User: The target is a bacterial Roadblock/LAMTOR2 domain-containing protein.

Target sequence: MSLDAQITAAMASVPECIAAGYVDMSTGMLMSVRTLETHPQEVLDMVAAATADLFQGPTVSEIERRFKRERGLPPNREIRYFKEMLVLSENLIHVFLRAPSHPDHAAVFVTRRTANVGMVLTKARMSMQALGEAVQGPAAG

Starting nanobody: EVQLVESGGGVVQPGGSLRLSCVASRIDYGIYLMAWYRQTPGNQRDWLATINSRGSAKYADSVKGRFTVSRDNAKNTVYLQMNSLRPEDTALYYCRDKAHDYWGQGTLVTVSS

Here is the predicted structure of the unmutated complex.
Amino acid sequence: MSLDAQITAAMASVPECIAAGYVDMSTGMLMSVRTLETHPQEVLDMVAAATADLFQGPTVSEIERRFKRERGLPPNREIRYFKEMLVLSENLIHVFLRAPSHPDHAAVFVTRRTANVGMVLTKARMSMQALGEAVQGPAAG
Amino acid sequence: EVQLVESGGGVVQPGGSLRLSCVASRIDYGIYLMAWYRQTPGNQRDWLATINSRGSAKYADSVKGRFTVSRDNAKNTVYLQMNSLRPEDTALYYCRDKAHDYWGQGTLVTVSS
């Protein structure tokens, strides 16, 4: 099943979900996105860039560098500390999940604030395996 | 199985133009994120441009304004239009399916008098 189809299925599985997206954080670009309402491409591109900043921006990279130094780890060791982010606004729940199988990928889910946050997180996490498999390269033929 | 085949390389004079093509063959998945790279002997591959399935593109500063990436989804093809070519653009040019981390074999561009 394609990434577009898996994003659509993930959006349907998450309670009161109004948008779902899959981002390559190394480029800050959307790979797939579904929303209930049409949005300008520029807005969708900004969400992808913001997702990359949240997980891998300059401030986050400095935090990771400091933790590596305090633990005596080499500065070039690849450590990704932030795996999941839950952001509650007045009207929305935003869930950002780093893909377990693709460390530079993240999924984003946006739901209404009235959704049960525990169920939103559970369903979002459950969708990550299928999303990862959809972006998996083809098996050797 | 995904295969990426670059074409359109050749010899061109400084100031000239070339258009490279990258044709993707695949089974039942989309081309979500495609990138162009180039490599000179003894160096690592340099990123040039990336385009997503929706047509949004990003460019390296070294080629911004001279190179344009585009795509034709009906043909599973991504293009790199290279204008105002310079001798330092001489390289082996690769396309990459960044979503699936798959590389083509490359097409050679030589810019010389």

All structures and effects on binding here are computational predictions, not measurements.

Will the target be bound less tightly after Y32K+K58I+A99M in the binder?

Reply: Yes, far less tightly, by prediction. No reliable binding pose emerges. The replacements remove the binder's Tyr32 and Lys58, which hydrogen-bond to the target backbone at Leu3/Asp4 and Thr27 respectively. Either loss could matter, as could the added bulk at 99.

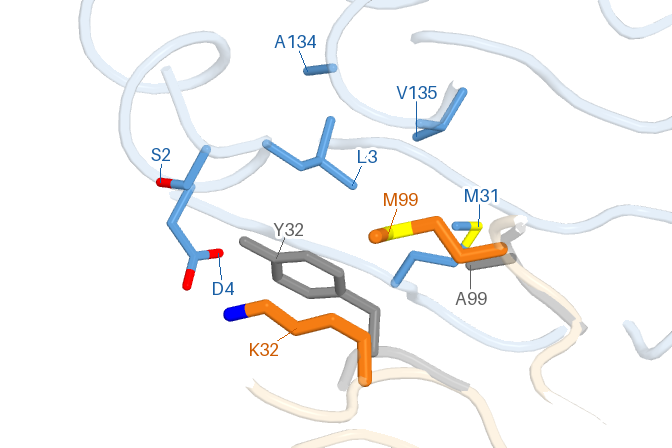
Y32K+A99M overlaid on the earlier pose near target Leu3, Asp4 and Met31, with old side chains gray, new ones orange and target residues blue. These views use one predicted model apiece and draw its polar contacts as dashes; the description keeps to bonds found in a majority of the models.

User: Does L33V+R54L+A57L weaken or strengthen the binder's grip?

Reply: It weakens the predicted grip. In CDR1, Leu33 rests against target Asp24, Met29 and Met31, whereas the shorter valine only grazes the surface. Leu54 gives up arginine's hydrogen bond to target Gln41, and binder Lys98 loses its links to target Asp24 and Ser26.

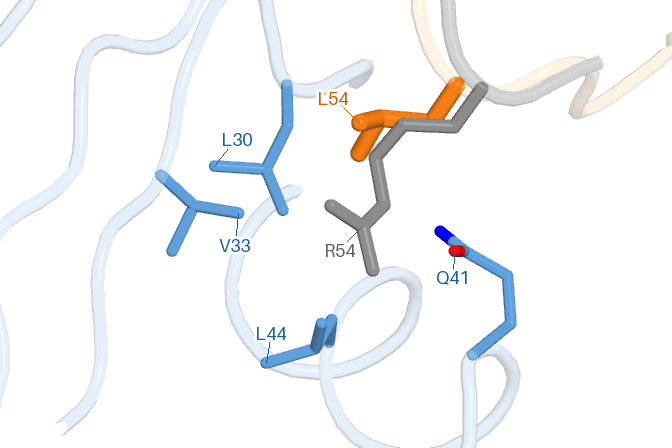
R54L beside target Leu30, Val33 and Gln41.

User: Does the T50E+K58V variant lose affinity?

Reply: Yes, computed affinity falls sharply, with no dependable pose. In CDR2, Thr50 and Lys58 both lie against target Met29. A carboxylate may suit that greasy neighbor poorly, and valine cannot supply lysine's hydrogen bond.

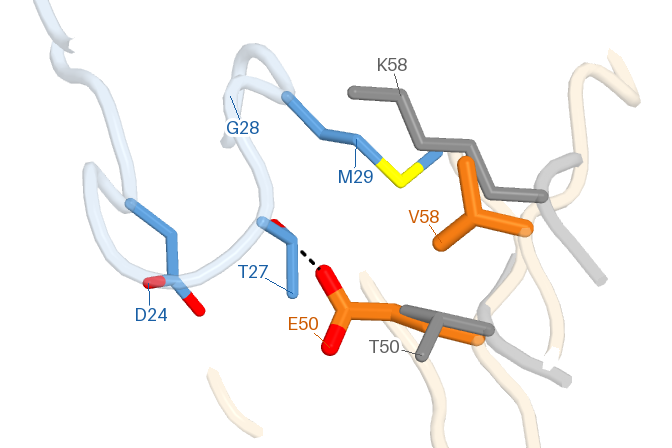
T50E+K58V around target Thr27 and Met29.

User: Would one expect A57S+A99Y to bind less well than the current lead?

Reply: Yes, weaker binding is expected. In CDR3, Tyr99 gains packing against target Leu3, Met31 and Val135 and a hydrogen bond to the Ala134 backbone, but binder His100 comes off Val135. The ring may crowd its neighbor. Ser57, like alanine, only brushes target Met29.

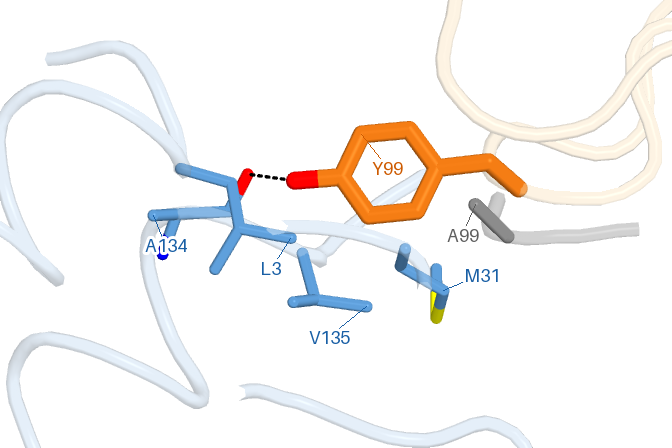
A99Y among target Leu3, Met31, Ala134 and Val135.

User: Would Y29D+Y32F help or hurt the interaction?

Reply: It hurts badly in the model, leaving the pose uncertain. Phe32 keeps the ring but lacks the hydroxyl for bonding to the target's Leu3 and Asp4 backbone. That is a plausible cause, though Asp29 also adds charge where tyrosine skims target Pro138.

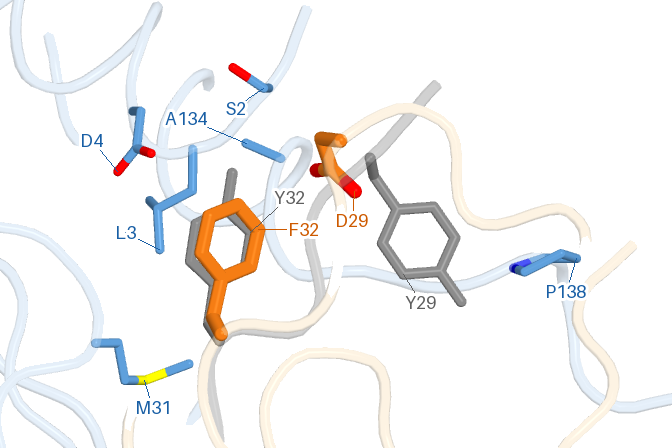
Y29D+Y32F near target Leu3, Asp4 and Pro138.

User: What would you anticipate from R54I+A99T?

Reply: A predicted improvement, making this the current lead. Ile54 trades arginine's hydrogen bond for packing along a target helix at Gln41 and Leu44. Thr99 settles against target Met31, which alanine hardly reaches. Both may fit these largely nonpolar surfaces better, but their contributions cannot be separated.

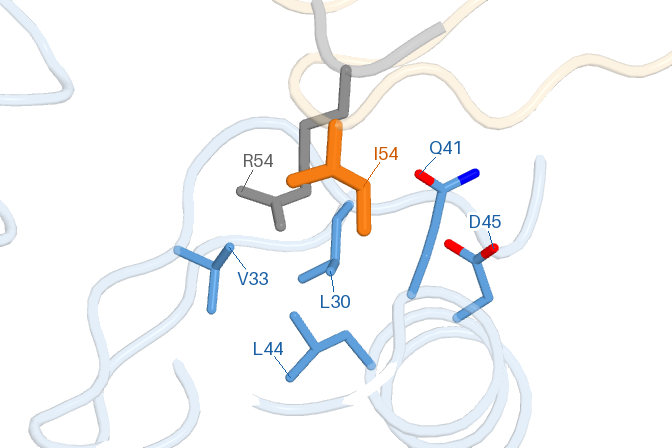
R54I beside target Gln41 and Leu44.

User: Will the target be bound less tightly after G55A+T99V?

Reply: Yes, the modelled binding is looser. Val99 adds contact with target Val135, and Ala55, like glycine, scarcely meets target Gln41. However, binder Ile54 slips off Gln41 and binder Lys98 loses its salt bridge to target Asp24, suggesting a shift in the loops.

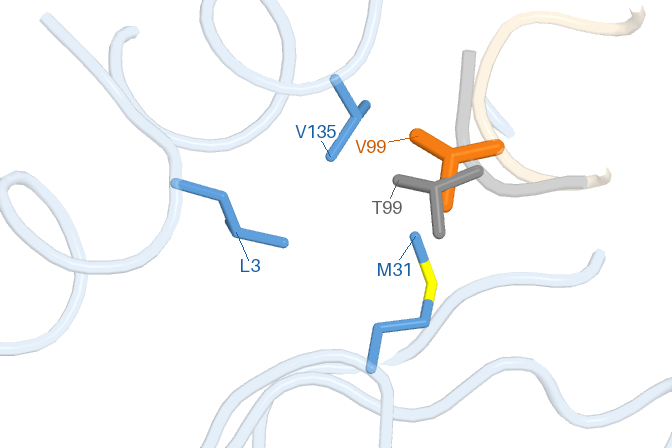
T99V near target Met31 and Val135.

User: Does Y29F+G55N+K58V weaken or strengthen the grip?

Reply: It greatly weakens the predicted grip, and no trustworthy pose remains. This again removes binder Lys58, which bonds to target Thr27 and leans on Met29. The recurrence implicates the lysine, although other replacements accompany its loss each time.

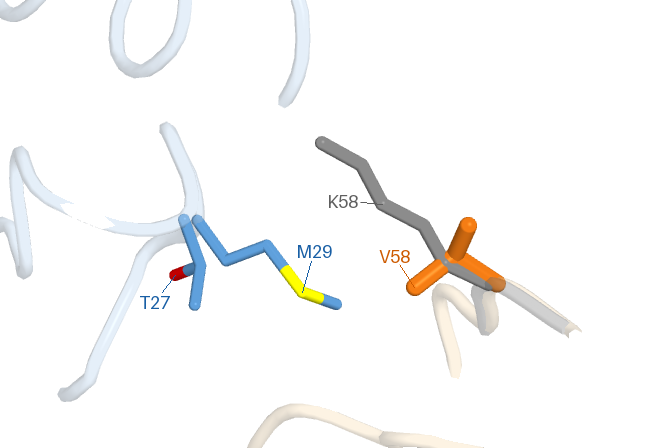
K58V overlaid on the earlier pose by target Thr27 and Met29.

User: Does I54S+A57T+T99A lose affinity?

Reply: Yes, computed affinity drops. Ser54 hydrogen-bonds to target Gln41 but no longer covers Leu44, while Ala99 gives up the packing against target Met31. Thr57 remains peripheral. Reduced nonpolar contact is a likely explanation.

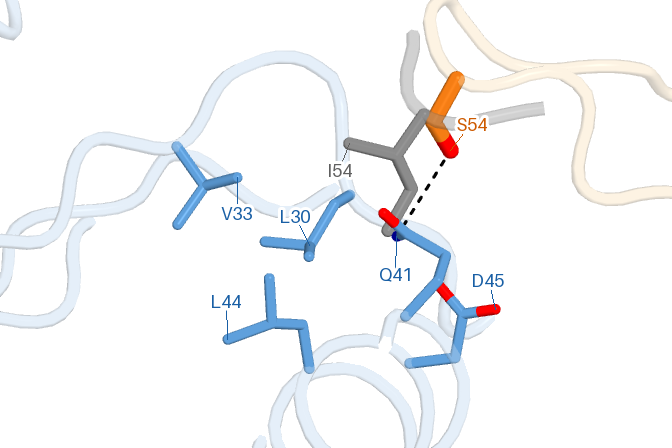
I54S beside target Gln41 and Leu44.

User: Would one expect G55L+H100R to bind less well than the current lead?

Reply: No, comparable binding is expected, so the lead stays. The Leu55 backbone bonds to target Gln41, and Arg100 to the target's Gln136 backbone, where the old residues make only glancing contact. Losses elsewhere, including binder Val2 against target Pro138, may offset these gains.

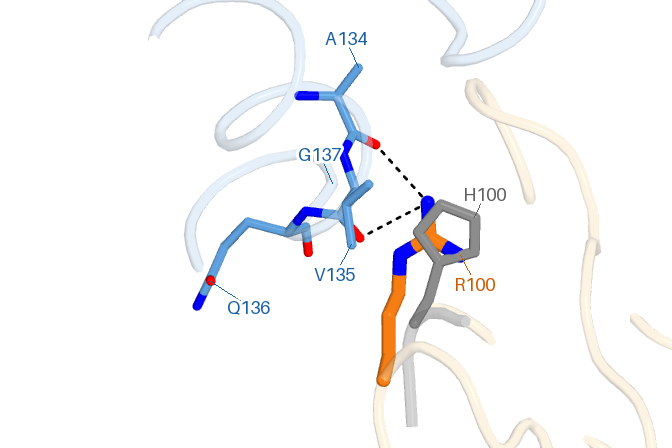
H100R alongside target Val135, Gln136 and Gly137.

User: Would G30T+I31L+S56R help or hurt?

Reply: It is predicted to hurt severely. Arg56 forms a salt bridge with target Asp45, but sacrifices serine's hydrogen bonds to Gln41 and Asp45, and binder Ile54 leaves target Leu44. Arginine may be too long here. Binder positions 30 and 31 make no lasting target contact, though they could alter the shape of CDR1.

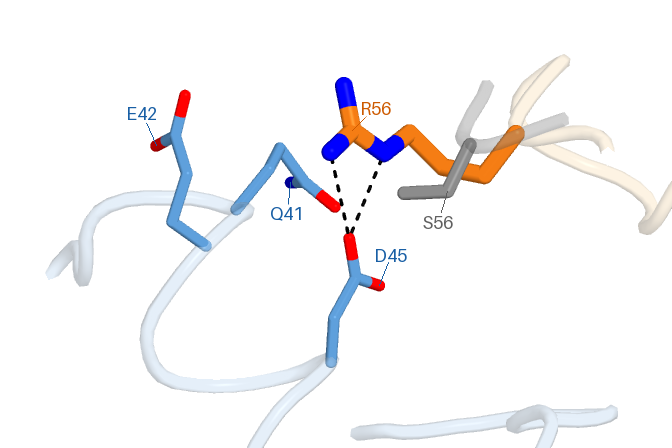
S56R facing target Gln41 and Asp45.

User: What would you anticipate from L33M+T99A?

Reply: A steep decline in predicted binding, without a credible pose. Leu33 and Thr99 both rest on target Met31, so changing them together may undermine that patch. Methionine is hydrophobic too, but lacks leucine's branched shape.

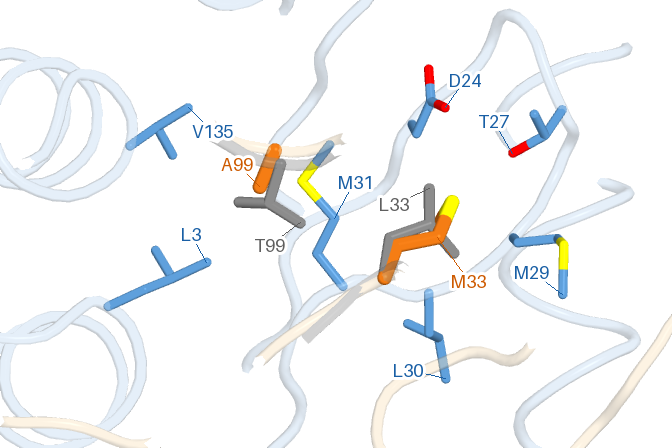
L33M+T99A overlaid on the earlier pose near target Asp24, Met29 and Met31.

User: Will the target be bound less tightly after A57T+D101N?

Reply: No, tighter binding is predicted, and this becomes the current lead. Binder residue 57 still only brushes target Met29, and 101 has no stable target contact before or after. The contacts do not explain the gain.

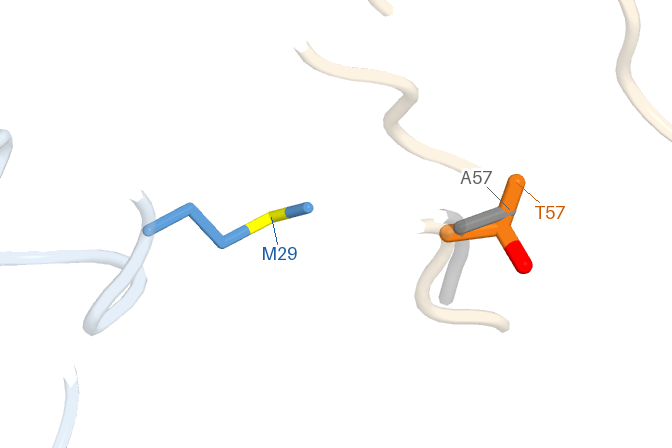
A57T beside target Met29.

User: Does Y29R+L33I+S56N weaken or strengthen the grip?

Reply: It weakens the modelled grip drastically, with no reliable pose. The replacements affect Tyr29 against target Pro138, Leu33 on the target's methionines, and Ser56 bonded to target Gln41 and Asp45. Any of them could be responsible.

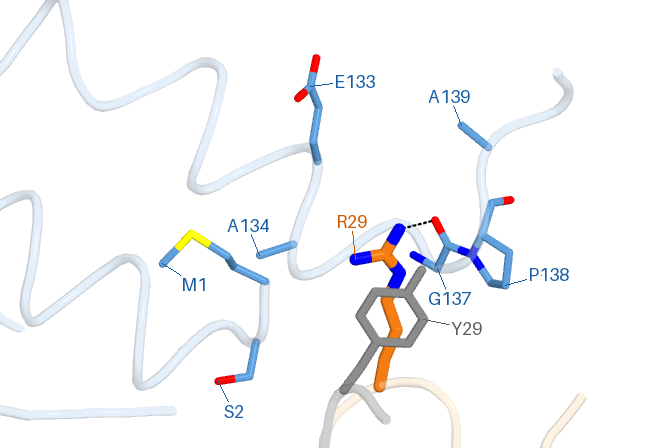
Y29R near target Gly137 and Pro138.

User: Does I31L+M34V lose affinity?

Reply: No, predicted affinity is about the same, and the lead is unchanged. Neither CDR1 position steadily touches the target, before or after. Binder Lys98 loses its bonds to target Asp24 and Ser26, suggesting that these are dispensable here.

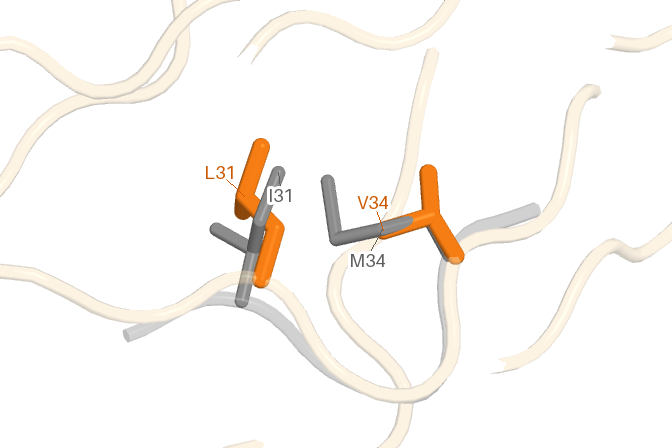
I31L+M34V, with no target residue close enough to draw.

User: Would one expect I31L+M34V+Y102M to bind less well than the current lead?

Reply: No, better binding is expected, and all three replacements are kept. Since I31L+M34V alone is neutral, the gain points to Y102M in this background. In CDR3, Met102 retains tyrosine's packing against target Pro138 without its hydrogen bond to that residue's backbone. A flexible nonpolar chain may fit this target loop more easily.

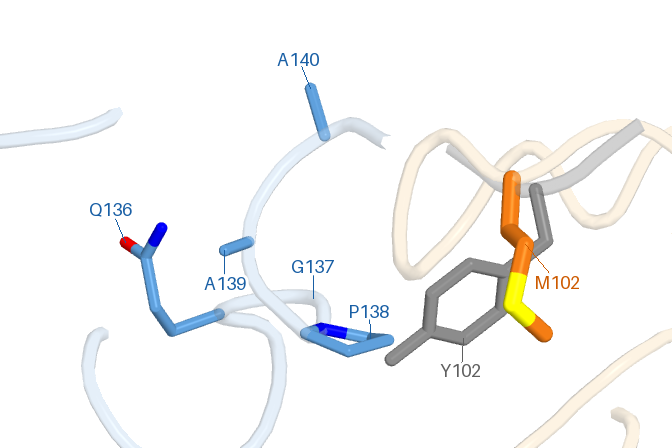
Y102M beside target Pro138.

User: Which design is best overall, and what does this target want from a binder?

Reply: The best carries I31L+M34V+R54I+A57T+A99T+D101N+Y102M. Its predicted binding is far better than the starting design's, and its interface is modelled with confidence.

Final sequence: EVQLVESGGGVVQPGGSLRLSCVASRIDYGLYLVAWYRQTPGNQRDWLATINSIGSTKYADSVKGRFTVSRDNAKNTVYLQMNSLRPEDTALYYCRDKTHNMWGQGTLVTVSS

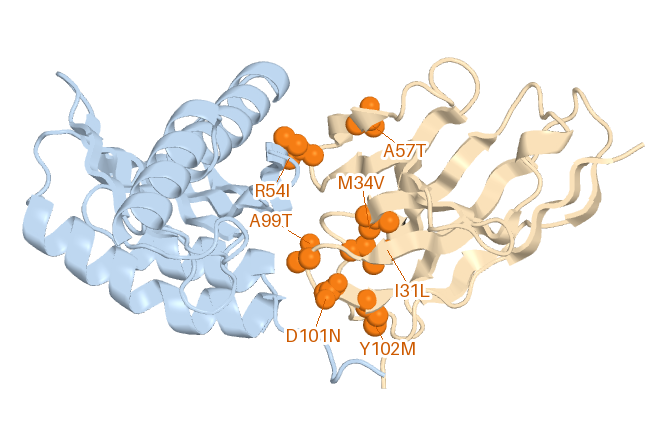
The final complex, with the target pale blue, the binder pale orange and side chains that differ from the start as orange spheres.

The predictions favor covering the target's Met29 and Met31 with binder Tyr32, Leu33, Thr50, Asn52, Lys58 and Thr99. Of these, Tyr32, Asn52 and Lys58 also offer polar tips that can bond to the target backbone. Along the target helix bearing Gln41, Leu44 and Asp45, they favor hydrophobic Ile54 beside small, polar Ser56. Against target Pro138 they favor flexible, nonpolar Met102. The binder's Thr57 and Asn101 are favored as a pair, for reasons that remain unclear.

The predictions argue against replacing Tyr32 or Lys58, reshaping Leu33, putting charge at 50, enlarging Ser56 or placing a large ring at 99, although each warning comes from combined replacements. They also caution against adding a hydrogen bond or salt bridge at the expense of the surrounding fit.